Side-chain changes in an antibody Fv against Spt4

The target is Spt4, a transcription elongation factor, here from Thermoprotei. The sequence used may cover just one domain of the protein.

Target: MDRGKPEEGEGPCQGERKVSKRTSARFKCCLKCKALLPNQANICPNCKSSEFTTDWSGIVIVFDPENSAIAKTLNLTKPGRYAIRCK

Starting Fv: VH: EVQLQESGPSLVKPSQTLSLTCSVTGDSFTLAFWSWIRKFPGNKLEYMGYINYDGNTYYHPSLKSRISITRDTSKNQYYLQLNSVTTEDTATYYCARSDDGYWGQGTSVTVSS VL: DIVLTQSPATLSVTPGDSVSLSCRASQSVFHYLHWYQQKSHESPRLLIKYANIRQSGIPSRFSGSGSGTDFTLSINSVETEDFGMYFCQQVFSKLETFGGGTKLEIK

Predicted structure:
């Protein structure tokens, strides 16, 4: 359980993972296509929208959308990280 | 499968406006980005800009003062206008859904007196 | 602008050789990197999309690897039809950019 992580509204010095929580704090969600991008991204590379939210939950990782039943079910055509819920 | 084809003049005089049409088949304009890209003599590729599914555009900063990209969704076409051309605009012009890797066959445009 | 630097500029090989082509981005483009082949007077042919996904119809001797800033296109056992220009393209930013290309030519 290592330590030195920036604070995201929790107490200081949470080292670990806190994995889901830290992943959530490091990413924002595109409101148009639900892609999860780094907080420093200015535009969604999948749909070119600049509308993002930090209020998202759940992660689906798509490696090869053409061969992924989950990607087809969720109508995801591009590889990447996606939120299940994005508001 | 999406198919794109460019059409327009192959010769344009300096100071005139270059106008090209991209005809799209096998897809709709929804949820897609439609780009113009050109290849100069010497094999350098330059991204010119796009029109997206919401009708919003983006243009390369060096072209912003003289480029226009428009669309007609009822015809499944989108268009390039490049004003005040010079011989430096001589290139092969491609329409593309380039973020997905679909390209037209290209049209060669020469700017000459 | 995100600059893509391709190396080497020219790669001279004999059919049957295996080669690697490099594309380095000036900042992270994550997996948003495509590889193309372009022969004279043809449009670009997509080989690899999103760093490592082979496009349908592309021979298995082509593969892509890397993420972030360092990307590689590998060709196992080059065939005579493989000679030509190879470009990388980043599609991470609004302004898409292309590498300067690697020419693959017969030794």
């Amino acid at each position: 359980m290592d330590r030195g992580k920036p604070e995201e509204g929790e107490g200081p010095c949470q080292g670990e993972r806190k994995v889901s929580k830290r992943t959530s704090a490091r990413f924002k969600c595109c409101l148009k296509c639900k892609a999860l991008l780094p907080n420093q991204a200015n535009i969604c590379p999948n749909c070119k929208s600049s509308e993002f939210t930090t209020d998202w939950s759940g992660i689906v990782i798509v490696f090869d959308p053409e061969n992924s039943a989950i990607a087809k079910t969720l109508n995801l055509t591009k590889p990447g990280r996606y939120a299940i819920r994005c508001k | 499968e999406v198919q794109l084809q460019e059409s327009g003049p192959s010769l344009v005089k300096p100071s005139q406006t270059l106008s090209l049409t991209c005809s799209v088949t096998g897809d709709s304009f929804t949820l897609a980005f439609w780009s113009w890209i050109r290849k100069f003599p010497g094999n350098k590729l330059e991204y010119m800009g796009y029109i997206n599914y919401d009708g919003n555009t983006y243009y390369h900063p060096s072209l912003k003062s003289r480029i226009s990209i428009t669309r007609d969704t009822s015809k499944n076409q989108y268009y390039l206008q490049l004003n005040s051309v010079t011989t430096e605009d001589t290139a092969t012009y491609y329409c593309a859904r380039s973020d997905d890797g679909y390209w037209g066959q290209g049209t060669s445009v020469t700017v000459s007196s | 602008d995100i600059v893509l630097t391709q190396s080497p500029a020219t790669l001279s090989v004999t059919p049957g050789d295996s080669v690697s082509l490099s594309c380095r981005a000036s900042q992270s483009v994550f997996h948003y990197l495509h590889w193309y082949q372009q022969k004279s007077h043809e449009s670009p042919r997509l080989l690899i999309k999103y760093a490592n996904i082979r496009q349908s119809g592309i021979p298995s001797r082509f593969s892509g690897s890397g993420s972030g800033t360092d990307f590689t296109l590998s060709i196992n056992s080059v065939e005579t039809e493989d000679f030509g220009m190879y470009f990388c393209q980043q599609v991470f930013s609004k302004l898409e950019t292309f590498g300067g290309g690697t020419k693959l030519e017969i030794k």

The site is mostly loops. In the starting model, the heavy chain (HC) meets target K32, C47, K48 and K78, while the light chain (LC) covers target P38, I43, P45, N46, D64, E66, K78 and P79. Binder residues carry an HC or LC label, and numbering runs sequentially along each chain, with no antibody scheme applied. Every structure and outcome here is computed, and none comes from measurement.

Each candidate is one change to the baseline, meaning the best design so far, and is judged against it.

1. HC F33Y adds a hydroxyl to a CDR-H1 ring that rests against target C47 and K48. The change is predicted to be helpful and joins the baseline. The tyrosine keeps only the K48 contact, and elsewhere HC D99 now presses against target K78. No hydrogen bond from the hydroxyl to the target appears, so the contacts don't fully explain the gain. A ring with a polar tip may simply suit this lysine-bearing loop.

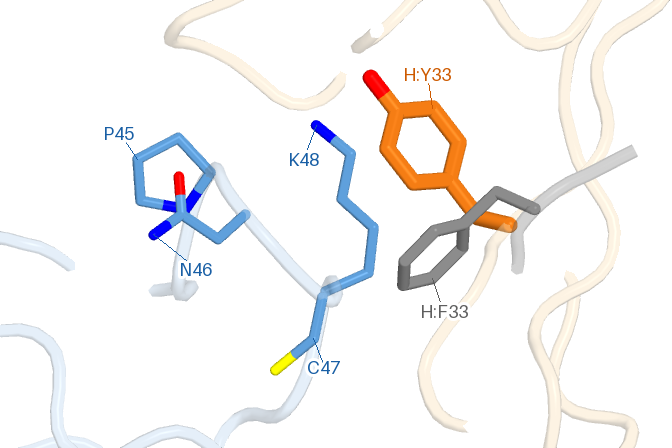
HC F33Y beside target P45, N46, C47 and K48, with the old side chain gray, the new one orange and the target residues blue. Only one of the repeated predictions is pictured each time, with dashes for its possible hydrogen bonds; the text follows the consensus of the predictions, so the two can differ.

2. HC Y53P puts proline in CDR-H2, replacing a tyrosine that lies against target C47. Computed binding goes down, so the baseline stands. Proline only grazes C47, and HC N52 loses its hydrogen bond to that residue's backbone, although HC D54 picks up a salt bridge with target K32. Proline offers less surface and restricts the backbone, which probably disturbs its neighbor as well.

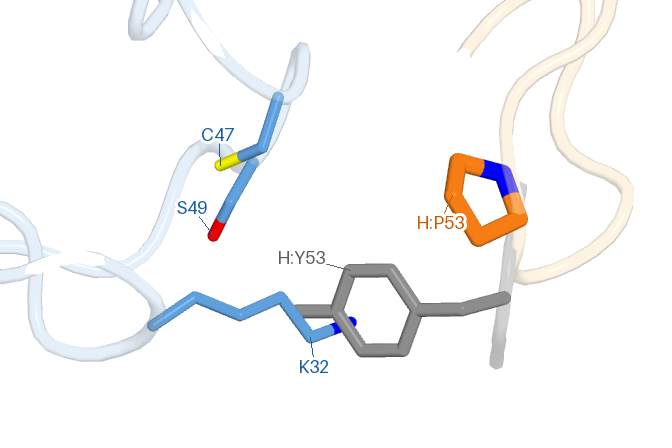
HC Y53P with target K32, C47 and S49.

3. HC Y50D swaps a CDR-H2 tyrosine in contact with target K48 for aspartate. This candidate underperforms badly in silico and is dropped. It yields no reliable pose, so there are no new contacts to read. An acid near a lysine sounds attractive, but lysine also has a long hydrocarbon stem that can lie along an aromatic ring. The short aspartate likely removes that support and may not reach the charged tip.

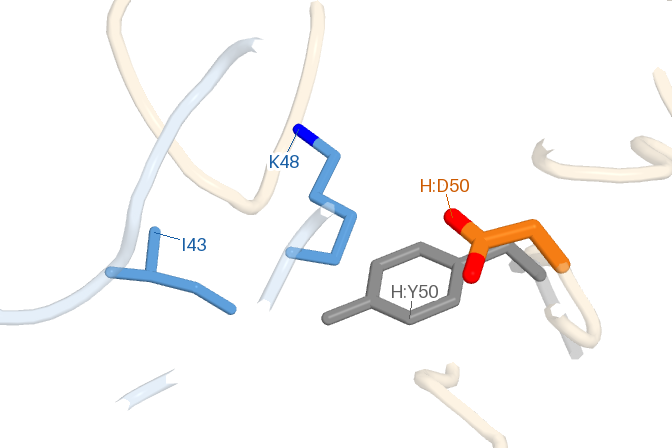
HC Y50D, laid onto the earlier design's pose, with target I43 and K48.

4. HC N52Q lengthens by one carbon a CDR-H2 amide that hydrogen-bonds to the backbone of target C47. Predicted affinity falls, and asparagine stays. Glutamine keeps the bond and adds contact with target K48, but HC Y53 comes away from C47. Fitting a longer side chain into the same bond plausibly pushes the adjacent ring out of place.

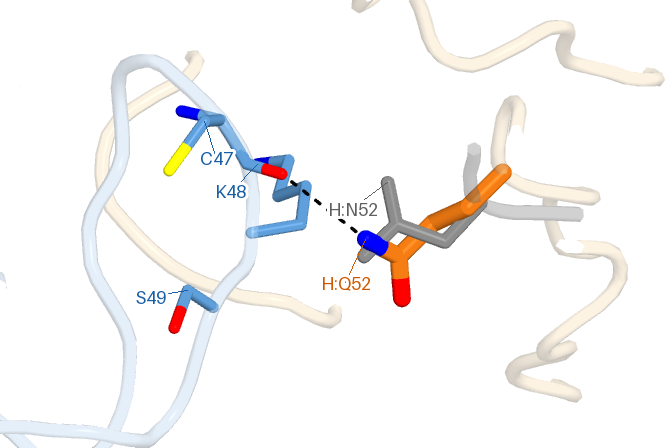
HC N52Q alongside target C47, K48 and S49.

5. LC E96L replaces a CDR-L3 glutamate, which only brushes target K48, with leucine. The change is predicted to be very harmful and is not kept. The model cannot place this Fv with confidence. So slight a contact hardly explains so large a loss, but the acid may offset the lysine's charge from a distance, or help organize the binder's own loops.

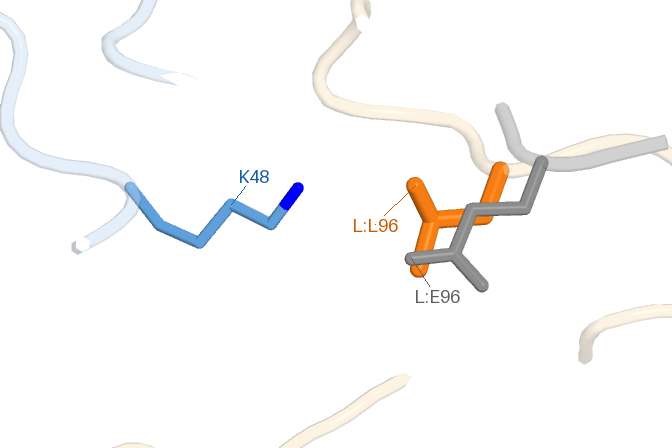
LC E96L with target K48.

6. LC H31Q changes a CDR-L1 histidine that both leans on target P79 and hydrogen-bonds to its backbone. This is expected to hurt, so histidine remains. Glutamine finds no lasting contact, and the Fv shifts on the target. HC Y33 gains target N46 and C47, and LC F30 gains target Q40, but LC F92 leaves target P45. A flexible amide apparently cannot stand in for a ring that supplies both a flat face and a well-placed hydrogen bond.

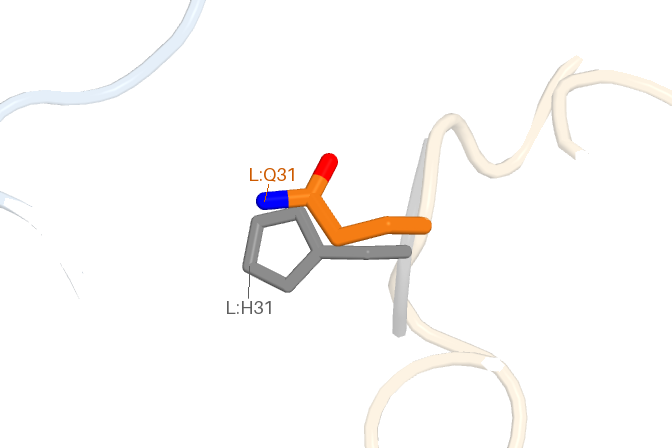
LC H31Q, with the old binder laid onto the new pose and no target residue near enough to draw.

7. LC E96T puts a small polar residue in place of the glutamate at the fringe of target K48. Computed binding goes down sharply, and the baseline keeps glutamate. Again no trustworthy pose emerges. Since a greasy replacement and a polar one both fare poorly, the missing feature is probably the negative charge, the reach, or both.

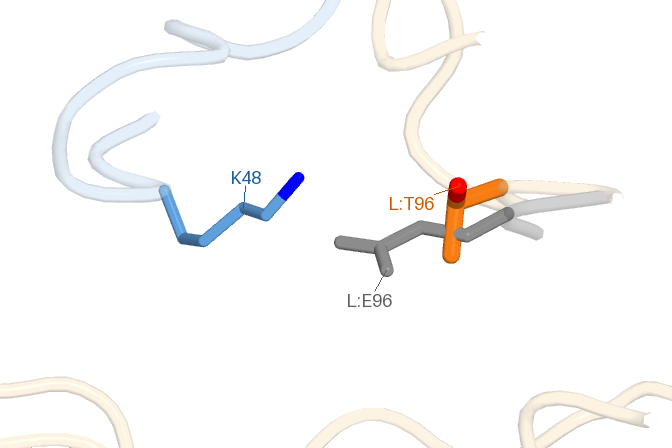
LC E96T, superimposed on the earlier design's pose, with target K48.

8. LC H31V substitutes a branched hydrophobic residue for the histidine that holds target P79. The candidate underperforms in silico and is set aside. Valine makes no consistent contact with the target. HC N52 loses its bond to target C47, and HC D99 and LC Y50 lose their packing against target K78. In exchange, HC D100 forms a salt bridge with K78, and HC Y33 reaches target N46 and C47. As with glutamine, the likely cost is the lost grip on P79.

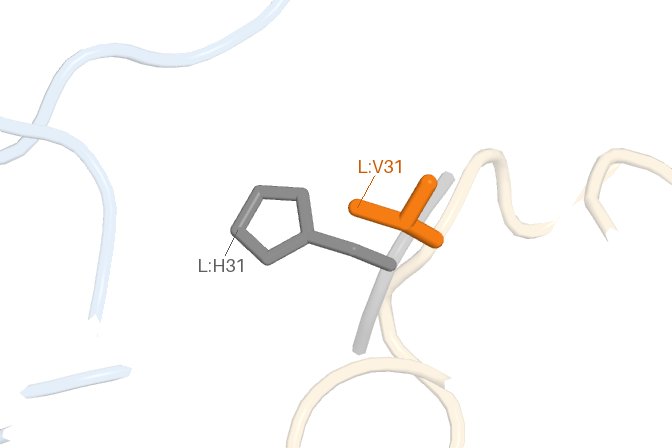
LC H31V, with the old binder placed on the new pose and no target residue within drawing range.

9. LC I53R brings arginine into CDR-L2, where isoleucine sits against target P79. Predicted affinity falls, leaving the baseline as it is. Locally the arginine looks good: it keeps P79, lies against target F63 and hydrogen-bonds to the F63 backbone. HC Y33 also gains target N46 and C47. However, LC H31 loses its bond to P79, and LC Y50 loses target K78. The longer side chain seems to win its contacts at the expense of more useful ones.

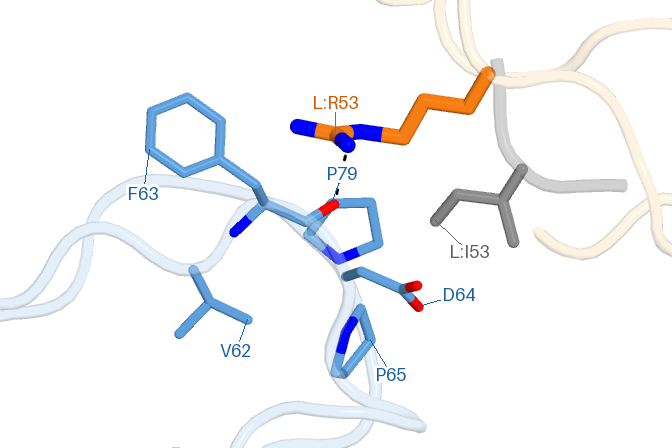
LC I53R among target V62, F63, D64, P65 and P79.

10. LC F92S trades the CDR-L3 phenylalanine covering target P45 for serine. The change is expected to hurt a great deal and is discarded. Serine merely skims target I43. Farther off, LC H31 loses its bond to target P79, and packing against target K78 passes from HC D99 and LC Y50 to HC D100. Extra HC Y33 contacts with target N46 and C47 do not compensate. Aromatic rings stack well on proline, and this pair may steady the wider interface.

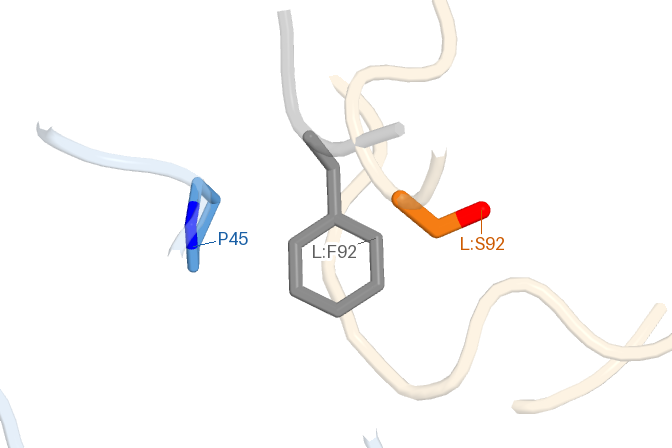
LC F92S with target P45.

11. LC K49Y changes a framework lysine that forms a salt bridge with target E66. Computed binding goes down steeply, so lysine is retained. Tyrosine contacts target P79 instead, while LC H31 loses its bond there, LC Y50 loses target K78, and HC N52 loses its bond to target C47. HC Y33 gains target N46 and C47, and LC F30 gains target Q40. The likely trouble is a lost charge pair combined with crowding around P79.

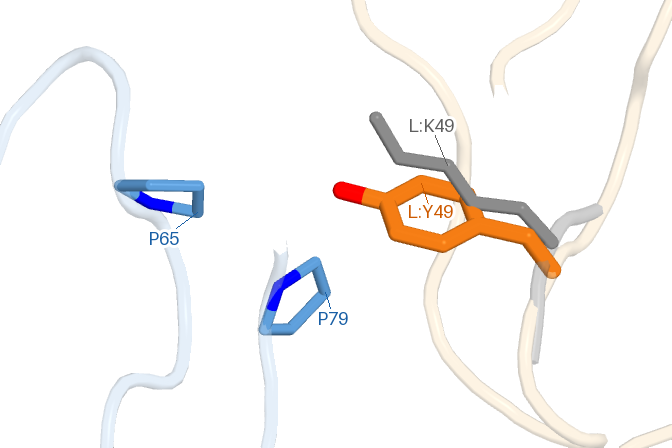
LC K49Y, with the old binder laid onto the new pose, near target P65 and P79.

12. HC D99E extends a CDR-H3 aspartate that lies against target K78 and forms a salt bridge with it. The change is predicted to be harmful, and aspartate stays. Glutamate makes the same interactions and nothing else is gained or lost, so the contacts don't explain the result. One possibility is that the more flexible side chain costs more to hold still.

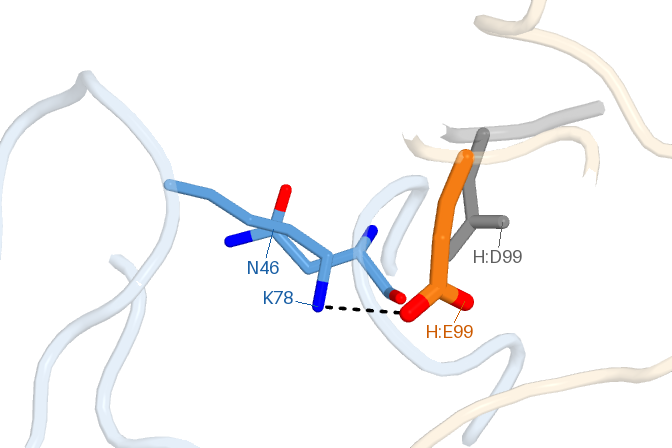
HC D99E with target N46 and K78.

13. HC Y53F removes the hydroxyl from the CDR-H2 ring that touches target C47. Predicted affinity rises, and the baseline now carries this change along with HC F33Y. Phenylalanine contacts both target K32 and C47. Nearby, HC Y33 adds target N46 and C47, and HC N52 adds target K48. The plain ring probably nestles better between the lysine stem and the cysteine, letting its neighbors close in.

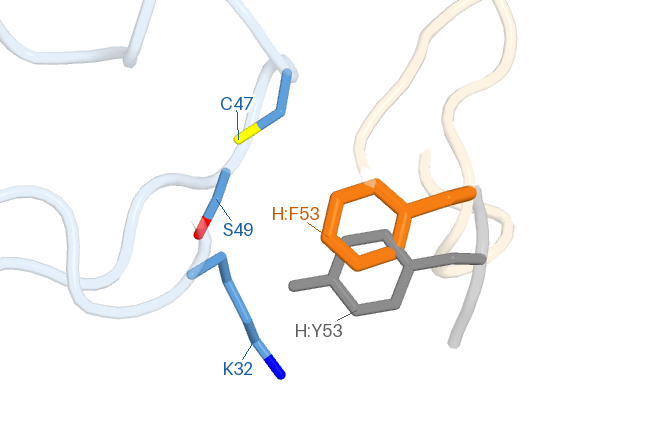
HC Y53F with target K32, C47 and S49.

14. LC F92D places an acid where phenylalanine meets target P45. In silico, this candidate underperforms by a wide margin and is not carried forward. Its pose is too uncertain to interpret. Together with the serine result, this suggests that P45 needs a broad nonpolar partner, which small polar side chains cannot provide, whether charged or not.

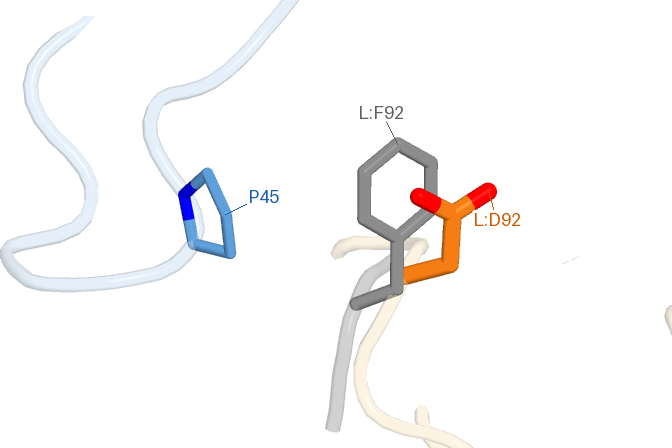
LC F92D, laid onto the earlier design's pose, with target P45.

15. HC F53W enlarges the ring that contacts target K32 and C47. Predicted affinity falls a long way, so phenylalanine stays. The pose moves, and tryptophan retains only K32. HC L31 loses its own contact with K32, HC Y33 loses target N46, and HC N52 loses a hydrogen bond to the backbone of target K48. The double ring is probably too bulky here and levers the neighboring residues away.

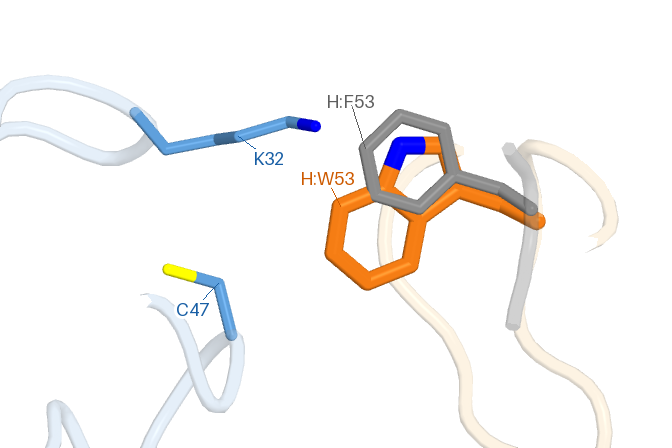
HC F53W, with the old binder superimposed on the new pose, beside target K32 and C47.

The best design overall is candidate 13, HC F33Y/Y53F with the LC unchanged. It far outperforms the starting Fv in silico, and its interface is modelled with confidence.

Final Fv: VH: EVQLQESGPSLVKPSQTLSLTCSVTGDSFTLAYWSWIRKFPGNKLEYMGYINFDGNTYYHPSLKSRISITRDTSKNQYYLQLNSVTTEDTATYYCARSDDGYWGQGTSVTVSS VL: DIVLTQSPATLSVTPGDSVSLSCRASQSVFHYLHWYQQKSHESPRLLIKYANIRQSGIPSRFSGSGSGTDFTLSINSVETEDFGMYFCQQVFSKLETFGGGTKLEIK

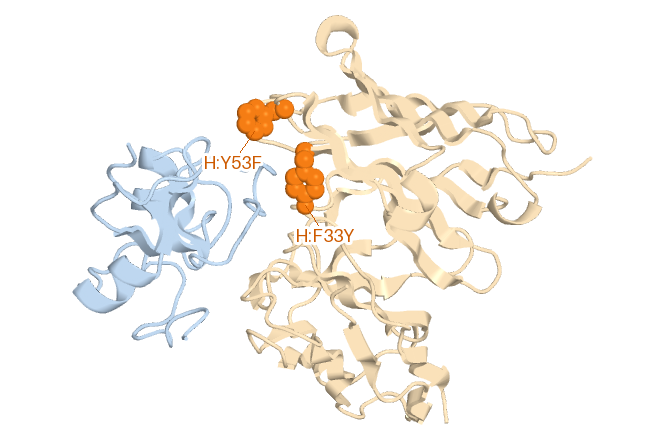
The whole final complex, with the target pale blue, the binder pale orange and the side chains of HC F33Y/Y53F as orange spheres.

So what does this target want? Around target K32, C47 and K48, the predictions favor aromatic rings of a particular size: tyrosine at HC 33 and HC 50, and phenylalanine at HC 53. Removing a hydroxyl helps at one position while adding one helps at another, so judge each ring separately. At HC 52 they favor the short amide of asparagine, which bonds to the target backbone.

Over the target's prolines, they favor LC F92 on P45, and LC H31 with the compact LC I53 on P79. The charges worth keeping are HC D99 opposite target K78, framework LC K49 opposite target E66, and LC E96 near target K48. The last two make no clear contact in the final model, yet replacing either costs a great deal of predicted affinity.

The predictions argue against trading interface rings for small or polar side chains, putting proline or tryptophan at HC 53, and lengthening residues that already reach their partners. Be wary, too, of a change that gains contacts locally while loosening the hold on target C47, K78 or P79.